Designing a nanobody against a Flavobacteriales carrier domain-containing protein

The target is a carrier domain-containing protein from Flavobacteriales, possibly a single domain of it: MENQEEVYEKVYGIIADIAECDVKDLSPDTDLSNEMGVTSLMGLEVLVELERNFEVSLDEEILIKMTTPKDIVAILNEELAN

The starting nanobody, numbered sequentially along its chain, is: QVQLQESGGGLVAAGGSLRLSCAASGNSFSNYRMGWYRQAPGKERELVASISVIDFTNYADSVKGRFTISRDNAKNTVYLAMASLKPEDTAVYYCAAVNVVLSYRRGSSLGEYDYWGQGTQVTVSS

In silico complex, binder last:
């Protein structure tokens, strides 16, 4: 999966479902904790769904790096390249 | 849930233009990736154009430069503007939708659309 727009679209779908917001409220620079109310528990839920939907393995320490959708996409791109 | 209704099809001369509309009923239209498909008699249904929830568009090679997909979230409508029409564009055109917020739960590709309209016939005469 290398189409960046499709990666963003799927990431937005996962975040919107877990944080109970609309996709239109998200942008690459949205601070998920401060703007969308993503808690530590929600962040873990997002990580689990990313692993499942992108078929990757992510260490839990990645949670502190998942500040924005752009950060998440960058993490996924590195993991998918390996 | 969403219900889709296409309109705007008809008979048009080669080189002509036509605009298809797809009205969606239901909630959360902005969470839907939308697509236009077409099926000619005896052929498999094929993707013509798609537009993501972030307005990124994709087109089949056969229609690039001639067709334009767009959406208006305030009106719950997606459009397909067709120009420079050719006889090979003759087909039934279908609107399709998938809810990107819910699709990840099934592990589905976003190209796997869940909701379909009834179709509208486009006939291009030579």
């Amino acid at each position: 999966m290398e189409n960046q727009e499709e990666v963003y679209e799927k990431v937005y779908g996962i975040i919107a479902d877990i944080a109970e917001c609309d996709v239109k409220d998200l942008s690459p620079d949205t601070d998920l904790s401060n703007e969308m109310g993503v808690t530590s528990l929600m962040g873990l839920e997002v990580l689990v769904e990313l692993e499942r939907n992108f078929e990757v393995s992510l260490d839990e320490e990645i949670l502190i790096k998942m500040t924005t959708p752009k950060d998440i996409v960058a993490i996924l791109n590195e993991e998918l390249a390996n | 849930q969403v219900q889709l209704q296409e309109s705007g099809g008809g008979l048009v001369a080669a080189g002509g233009s036509l605009r298809l509309s797809c009205a969606a009923s239901g909630n959360s239209f902005s969470n839907y990736r939308m697509g236009w498909y077409r099926q000619a008699p005896g052929k498999e249904r094929e993707l013509v154009a798609s537009i993501s929830v972030i307005d990124f568009t994709n087109y089949a090679d056969s229609v690039k430069g001639r067709f334009t997909i767009s959406r208006d979230n305030a009106k719950n409508t997606v459009y397909l503007a067709m120009a420079s029409l050719k006889p090979e564009d003759t087909a039934v055109y279908y609107c399709a939708a998938v809810n990107v917020v819910l699709s990840y739960r099934r592990g589905s590709s976003l190209g796997e659309y869940d909701y379909w309209g009834q179709g509208t016939q486009v006939t291009v005469s030579s």

All structures and effects on binding described here come from computer predictions of the complex, and none has been measured.

What happens if the nanobody takes F56A in CDR2 and Y104W in CDR3? The design ranks worse than the start, which we keep. F56 originally rests against the target's E5, while Y104 lies across the target's helical residues G13, I14, D17, E49 and N53, hydrogen bonding to D17 and, through backbone, to R52 and N53. Alanine removes one ring and tryptophan enlarges the other, but with no reliable pose for the variant, we cannot tell which matters.

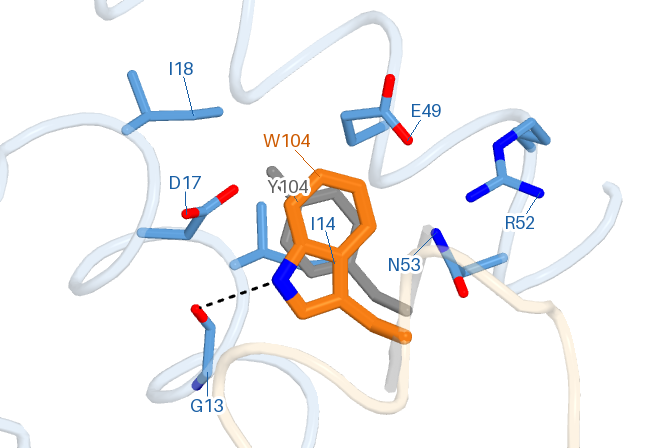
Y104W is shown near the target's G13, I14, D17, E49, R52 and N53, with the old side chain gray, the new one orange and target residues blue. Throughout, dashed lines are the polar contacts of just the one model drawn; some don't hold up in repeat predictions, and the text doesn't count them.

What about I54L in CDR2 with L110D in CDR3? The predicted effect is positive, and this becomes the best design so far. Isoleucine touches only the target's Y12, whereas leucine, branching farther from the backbone, reaches both Y8 and Y12. Position 110 gives up packing on the target's E9 and K10 and puts a negative charge near its E6. That looks unfavorable, so the leucine is the likelier source of the gain, though the two are not tested separately.

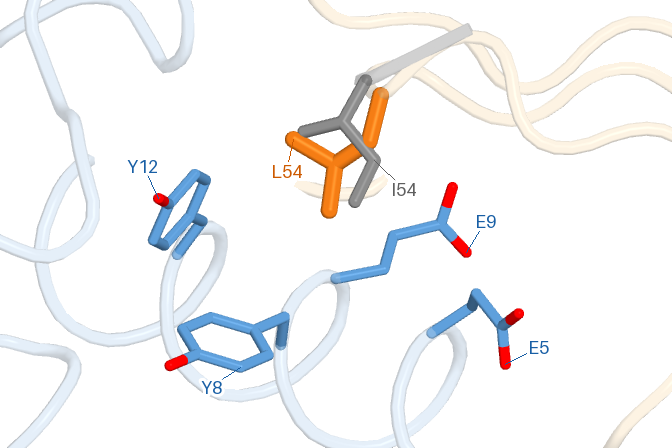
I54L is shown with the target's E5, Y8, E9 and Y12.

Suppose we move an aromatic ring within CDR3, using V100Y and Y104S? The modelled interaction gets much weaker, and no dependable pose emerges. In the best design so far, V100 sits against the target's E9. Tyrosine may crowd that spot, while serine is too small to cover the surface under Y104, so either could be responsible.

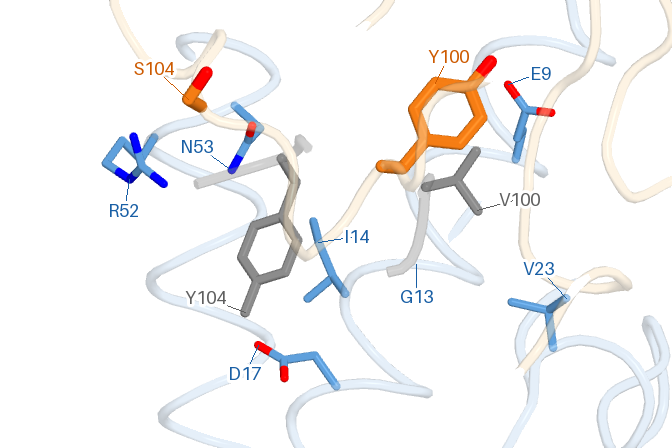
Y104S and V100Y are laid onto the earlier design's pose, near the target's E9, G13, D17, R52 and N53.

How does the nanobody respond to L54E alone? It ranks far worse and cannot be placed on the target with confidence. Glutamate trades a nonpolar contact with the target's Y8 and Y12 for a negative charge close to its E5 and E9. Lost hydrophobic packing and charge repulsion are both plausible causes.

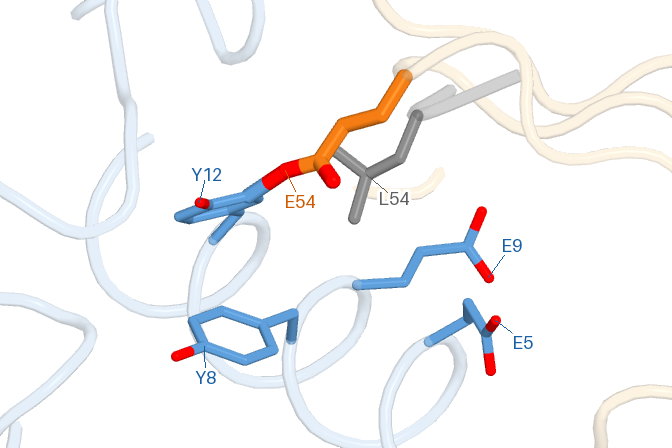
L54E is shown with the target's E5, Y8, E9 and Y12.

What do F56L and D110S do together? They are expected to hurt, so neither is kept. Leucine still meets the target's E5, and serine removes the like charge near its E6 without forming a lasting contact. Those changes do not explain the decline, although leucine may be a poorer surface for E5 than a flat ring.

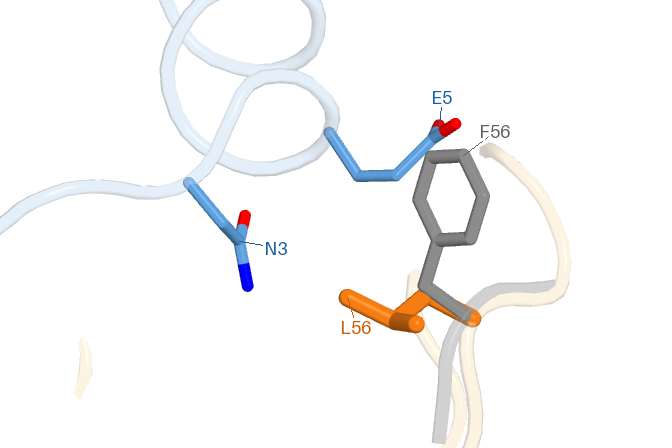
F56L is shown with the target's N3 and E5.

And if CDR2 takes S52E? This is predicted to destabilize the complex severely, leaving no trustworthy pose. The original serine only grazes the target's E9. A longer, negatively charged side chain would probably crowd and repel that glutamate, so even a position with little contact can be restrictive.

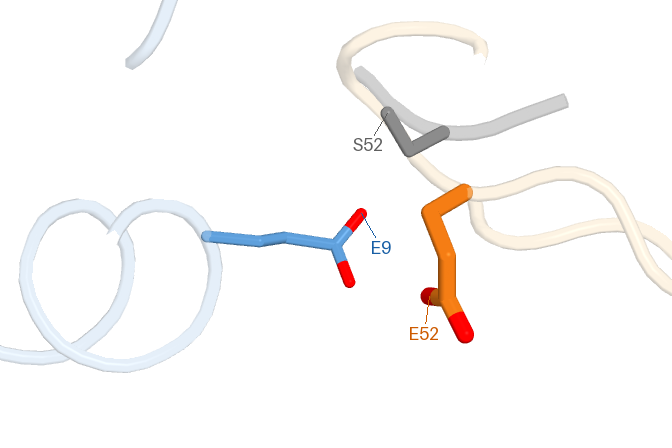
S52E is shown beside the target's E9.

What comes of V101A and S108N, both in CDR3? The design ranks far better and becomes the best design so far. Valine lies against the target's A16 and D17, and alanine keeps only D17. Position 108 swaps a glancing contact with the target's K10 for one with its N53. Nothing substantial is added, so the contacts alone do not account for so large a gain.

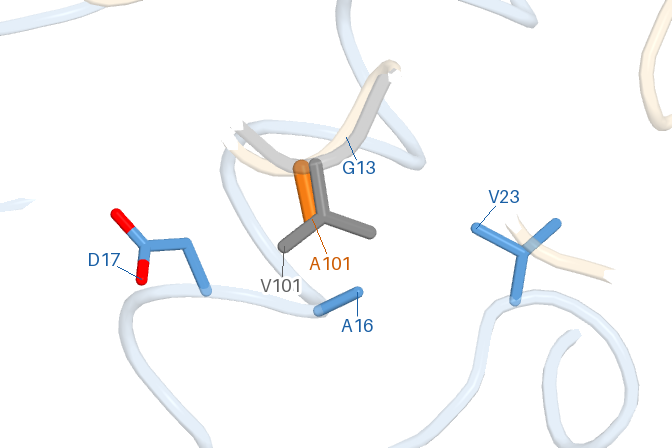
V101A is shown with the target's G13, A16, D17 and V23.

From this new design, what is the effect of A101P with E112D? The predicted effect is strongly negative. Proline touches the target's A16 and V23 as well as D17, while position 112 in CDR3 has no consistent contact either way. Proline restricts the backbone and removes its amide hydrogen, which may strain the loop, though an indirect effect of E112D remains possible.

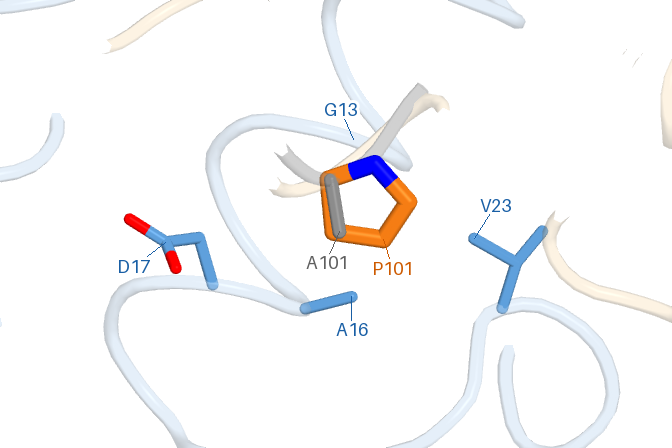
A101P is shown with the target's G13, A16, D17 and V23.

What if we apply only A101V, restoring the original residue? The modelled interaction becomes much weaker, even though valine regains the target's A16 and the nanobody's N31 picks up a hydrogen bond to the target's D22. Because N108 stays in place, this isolates position 101 and suggests that V101A supplied much of the earlier gain. Perhaps a branch right beside the backbone fits badly against this helix. More contacts need not mean a better design.

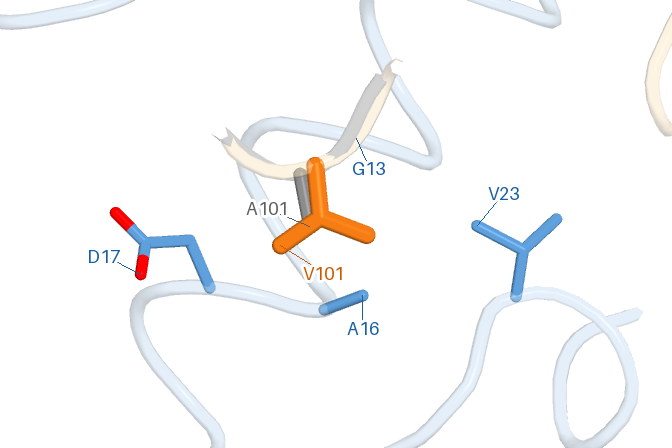
A101V is shown with the target's G13, A16, D17 and V23.

How about A101K at the same position? It is expected to help, and we carry it forward as the best design so far. Lysine lies along the target's A16 and D17 and hydrogen bonds to the backbone of C21, in the loop beyond the helix. Its unbranched chain seems slim enough to fit where valine struggles and long enough to reach a new partner. A positive charge should also suit this acidic surface.

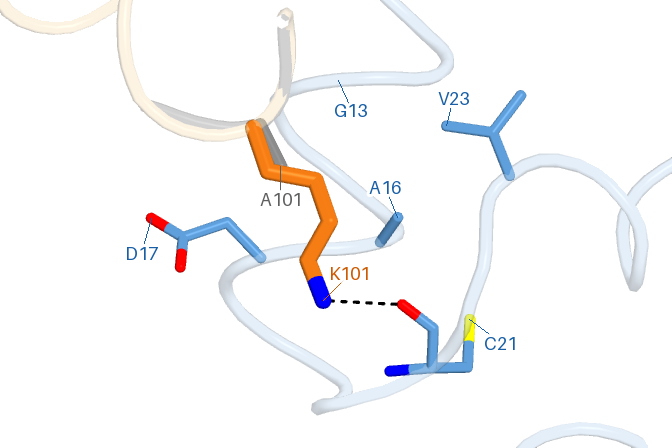
A101K is shown with the target's G13, A16, D17, C21 and V23.

What follows from S30D in CDR1 and R105N in CDR3? The pair is predicted to destabilize the complex. Position 30 keeps its packing on the target's K24 and gains a salt bridge to it, but loses a hydrogen bond to the target's D22. Asparagine at 105 retains the backbone hydrogen bond to the target's R52 but gives up arginine's salt bridge to D17. The new ion pair apparently fails to repay these losses, and both substitutions make the nanobody more negative against an acidic target.

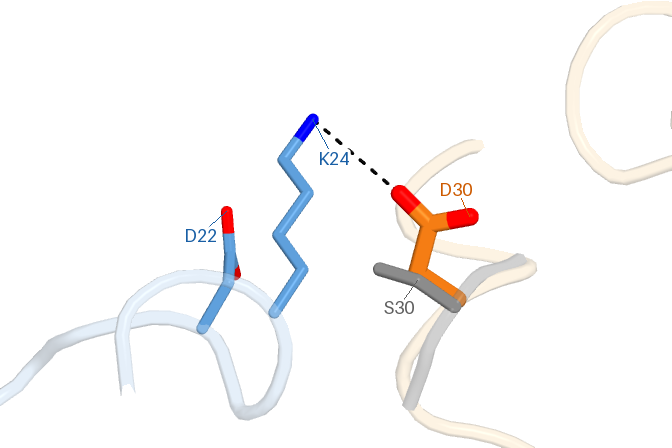
S30D is shown with the target's D22 and K24.

How do two rings, L54Y and K101H, fare? They rank far worse, with no convincing pose. Tyrosine is bulkier than the leucine nestled against the target's Y8 and Y12. Histidine is shorter than lysine and mostly uncharged, so it may miss the backbone of the target's C21. We cannot divide the blame.

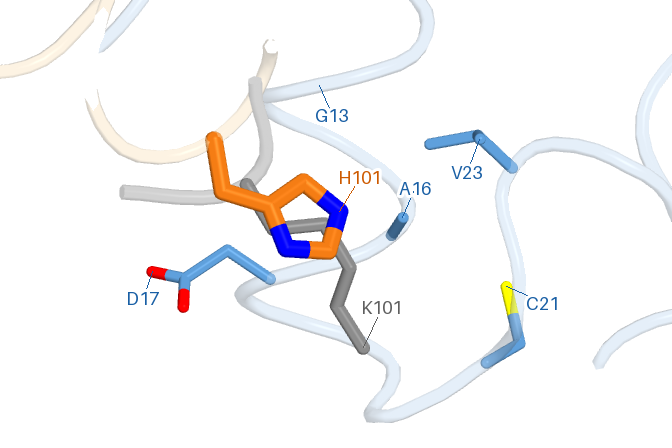
K101H is shown with the target's G13, A16, D17, C21 and V23.

What should we expect from K101F with N108Q? The predicted effect is again strongly negative, and the pose is uncertain. N108 only brushes the target's K10, N53 and E55, whereas phenylalanine at 101 removes both the charge and the group that bonds to the target's C21. That makes K101F the likelier cause, without clearing N108Q.

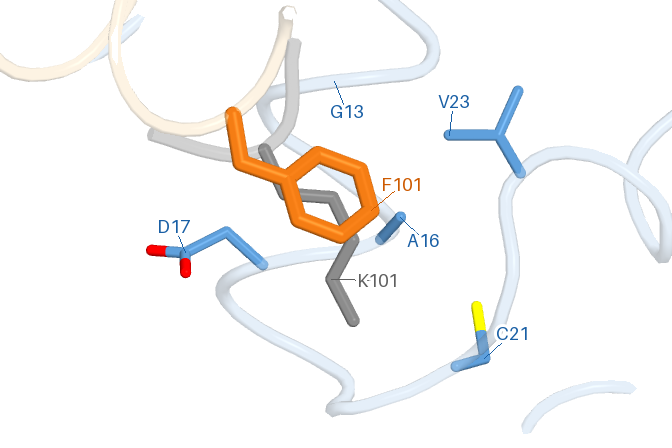
K101F is shown with the target's G13, A16, D17, C21 and V23.

Now consider R33Y in CDR1 with K101A: what changes? The modelled interaction weakens sharply, and no pose is reliable. R33 normally leans on the target's E9 and forms a salt bridge with it, which tyrosine cannot do. Alanine forfeits the bond to the target's C21, but it was compatible with a well-ranked design earlier, so losing R33 probably adds substantially to the damage.

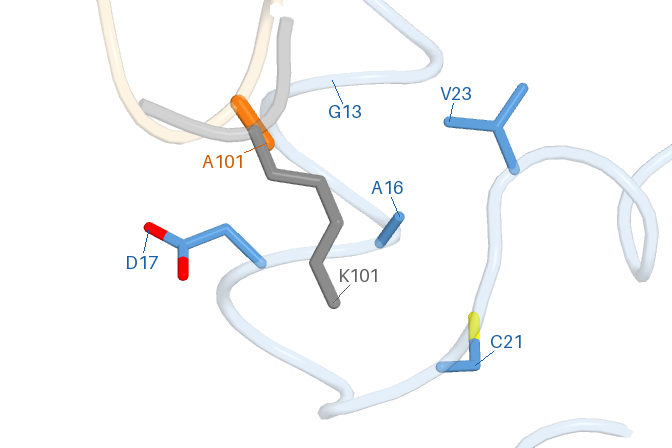
K101A is laid onto the earlier design's pose, with the target's G13, A16, D17, C21 and V23.

Does L102K in CDR3 make a difference? The design ranks about the same, and we stay with leucine. Neither side chain holds a contact with the target. A positive charge appears to offer little unless it is positioned to meet a partner.

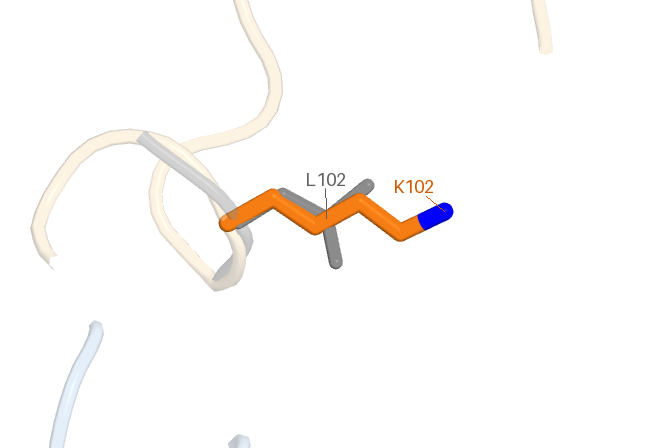
L102K is shown, with no target residue close enough to be drawn.

What happens in CDR2 with L54F and F56R? The combination is expected to hurt. Phenylalanine at 54 keeps the target's Y12 but leaves Y8 for V23 and K24, and arginine at 56 hardly reaches the target's E5 despite their opposite charges. The nanobody's V53 also loses its packing and backbone hydrogen bond to the target's E9, and its S30 loses the hydrogen bond to D22. These wider losses suggest that the loops shift on the target.

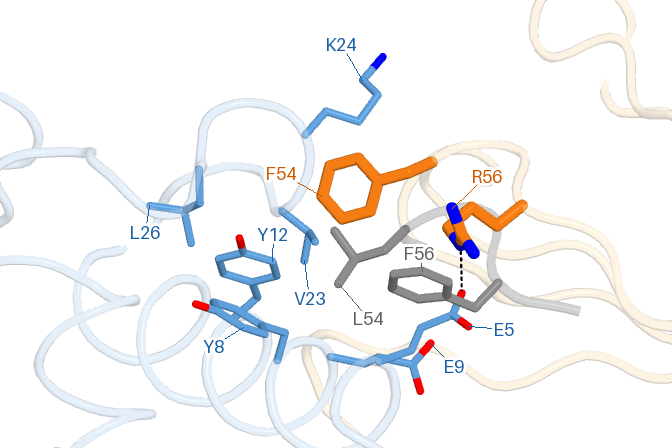
L54F and F56R are shown with the target's E5, Y8, E9, Y12, V23 and K24.

What about N58D, farther along CDR2? The predicted effect is neutral, and the substitution is not adopted. Neither residue engages the target consistently, which probably explains why a negative charge is tolerated here when it is so costly at positions 52 and 54.

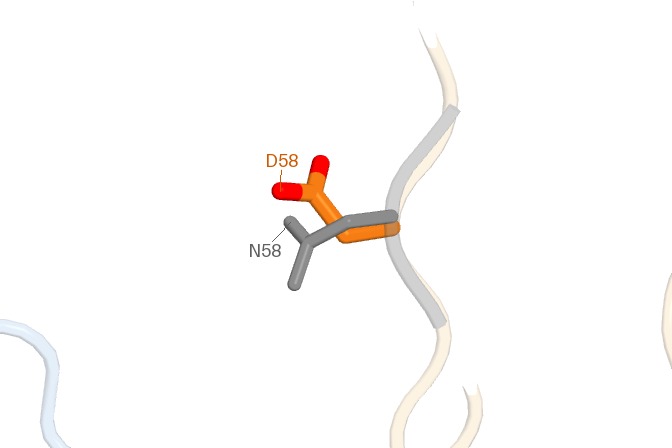
N58D is shown, with no target residue near enough to appear.

Where does pairing F56H with Y104W take us? It is predicted to destabilize the complex greatly. Histidine still rests on the target's E5. Tryptophan keeps the target's I14, D17, E49 and N53, but loses G13 and the hydrogen bonds to D17 and R52, and the nanobody's R105 loses its backbone bond to R52 too. The larger ring seems to unseat this stretch of CDR3, although F56H may contribute.

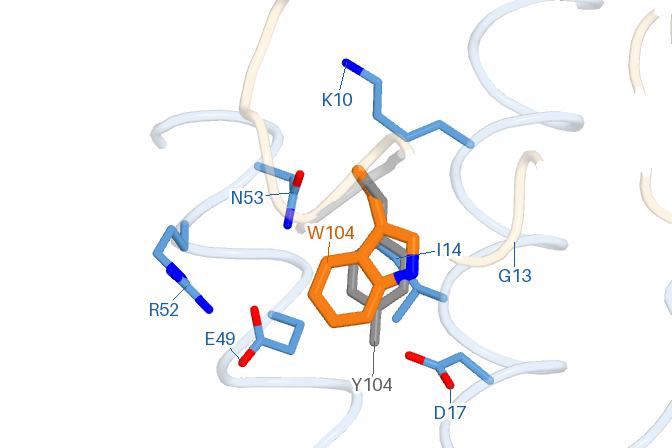
Y104W is shown with the target's G13, I14, D17, E49, R52 and N53.

And what does Y104G do by itself? It ranks far worse, with no credible pose. Glycine removes the ring that spans the target's G13, I14, D17, E49 and N53, along with the hydroxyl available to D17, and it also loosens the loop. This single substitution supports the view that Y104 anchors the interface.

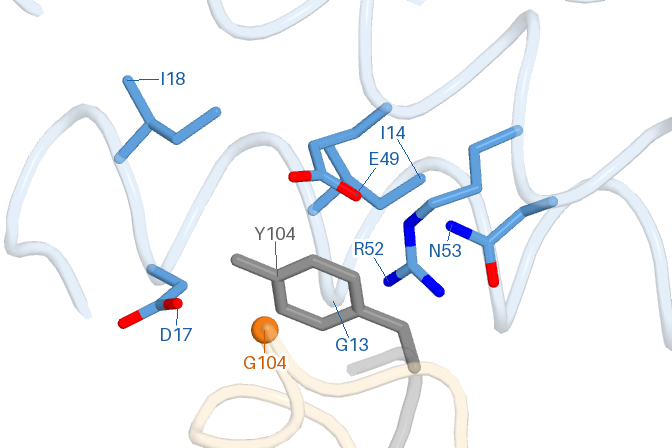
Y104G is laid onto the earlier design's pose, with the target's G13, I14, D17, E49, R52 and N53.

The best design overall carries I54L, V101K, S108N and L110D. It ranks far better than the start, and its interface is predicted with confidence.

Its sequence is: QVQLQESGGGLVAAGGSLRLSCAASGNSFSNYRMGWYRQAPGKERELVASISVLDFTNYADSVKGRFTISRDNAKNTVYLAMASLKPEDTAVYYCAAVNVKLSYRRGNSDGEYDYWGQGTQVTVSS

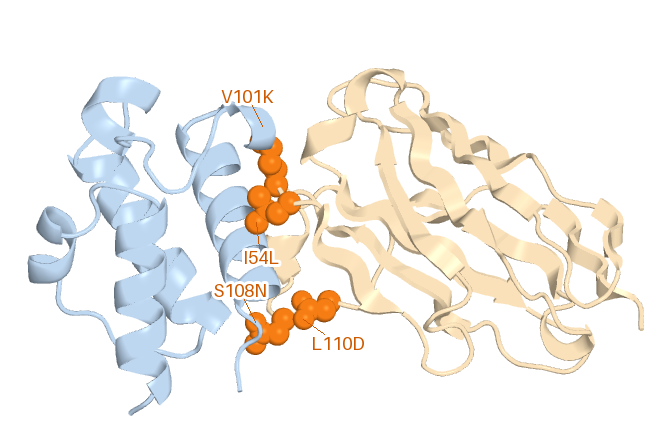
The whole final complex is shown with the target pale blue, the nanobody pale orange and the side chains that differ from the start as orange spheres.

So what does this target want from a binder? In CDR3, the predictions favor tyrosine at 104, packed among the target's G13, I14, D17, E49 and N53 and hydrogen bonded to D17, with R105 beside it forming a salt bridge to D17. At 101 they favor an unbranched side chain: alanine ranks well above valine, and lysine, reaching the target's C21 backbone, ranks higher still.

In CDR2, they favor leucine at 54 against the target's Y8 and Y12, and keeping F56 against its E5. The target's E9 is met by the nanobody's R33 salt bridge and by V53 and V100, while the nanobody's S30 and N31 hydrogen bond to the target's D22 and V23 backbone. The case for R33, F56, V100 and R105 rests on contacts and paired substitutions, so it is less certain. S30 is likewise tested only in a pair, and N31 and V53 are never varied.

The predictions argue against glutamate at nanobody positions 52 and 54 and against removing the Y104 side chain. Less directly, they discourage larger rings at 54 or 104 and proline or aromatic rings at 101. The substitutions at 102 and 58, which make no lasting contact, change little, so added charge seems worthwhile only where it reaches a partner and preserves the packing around it.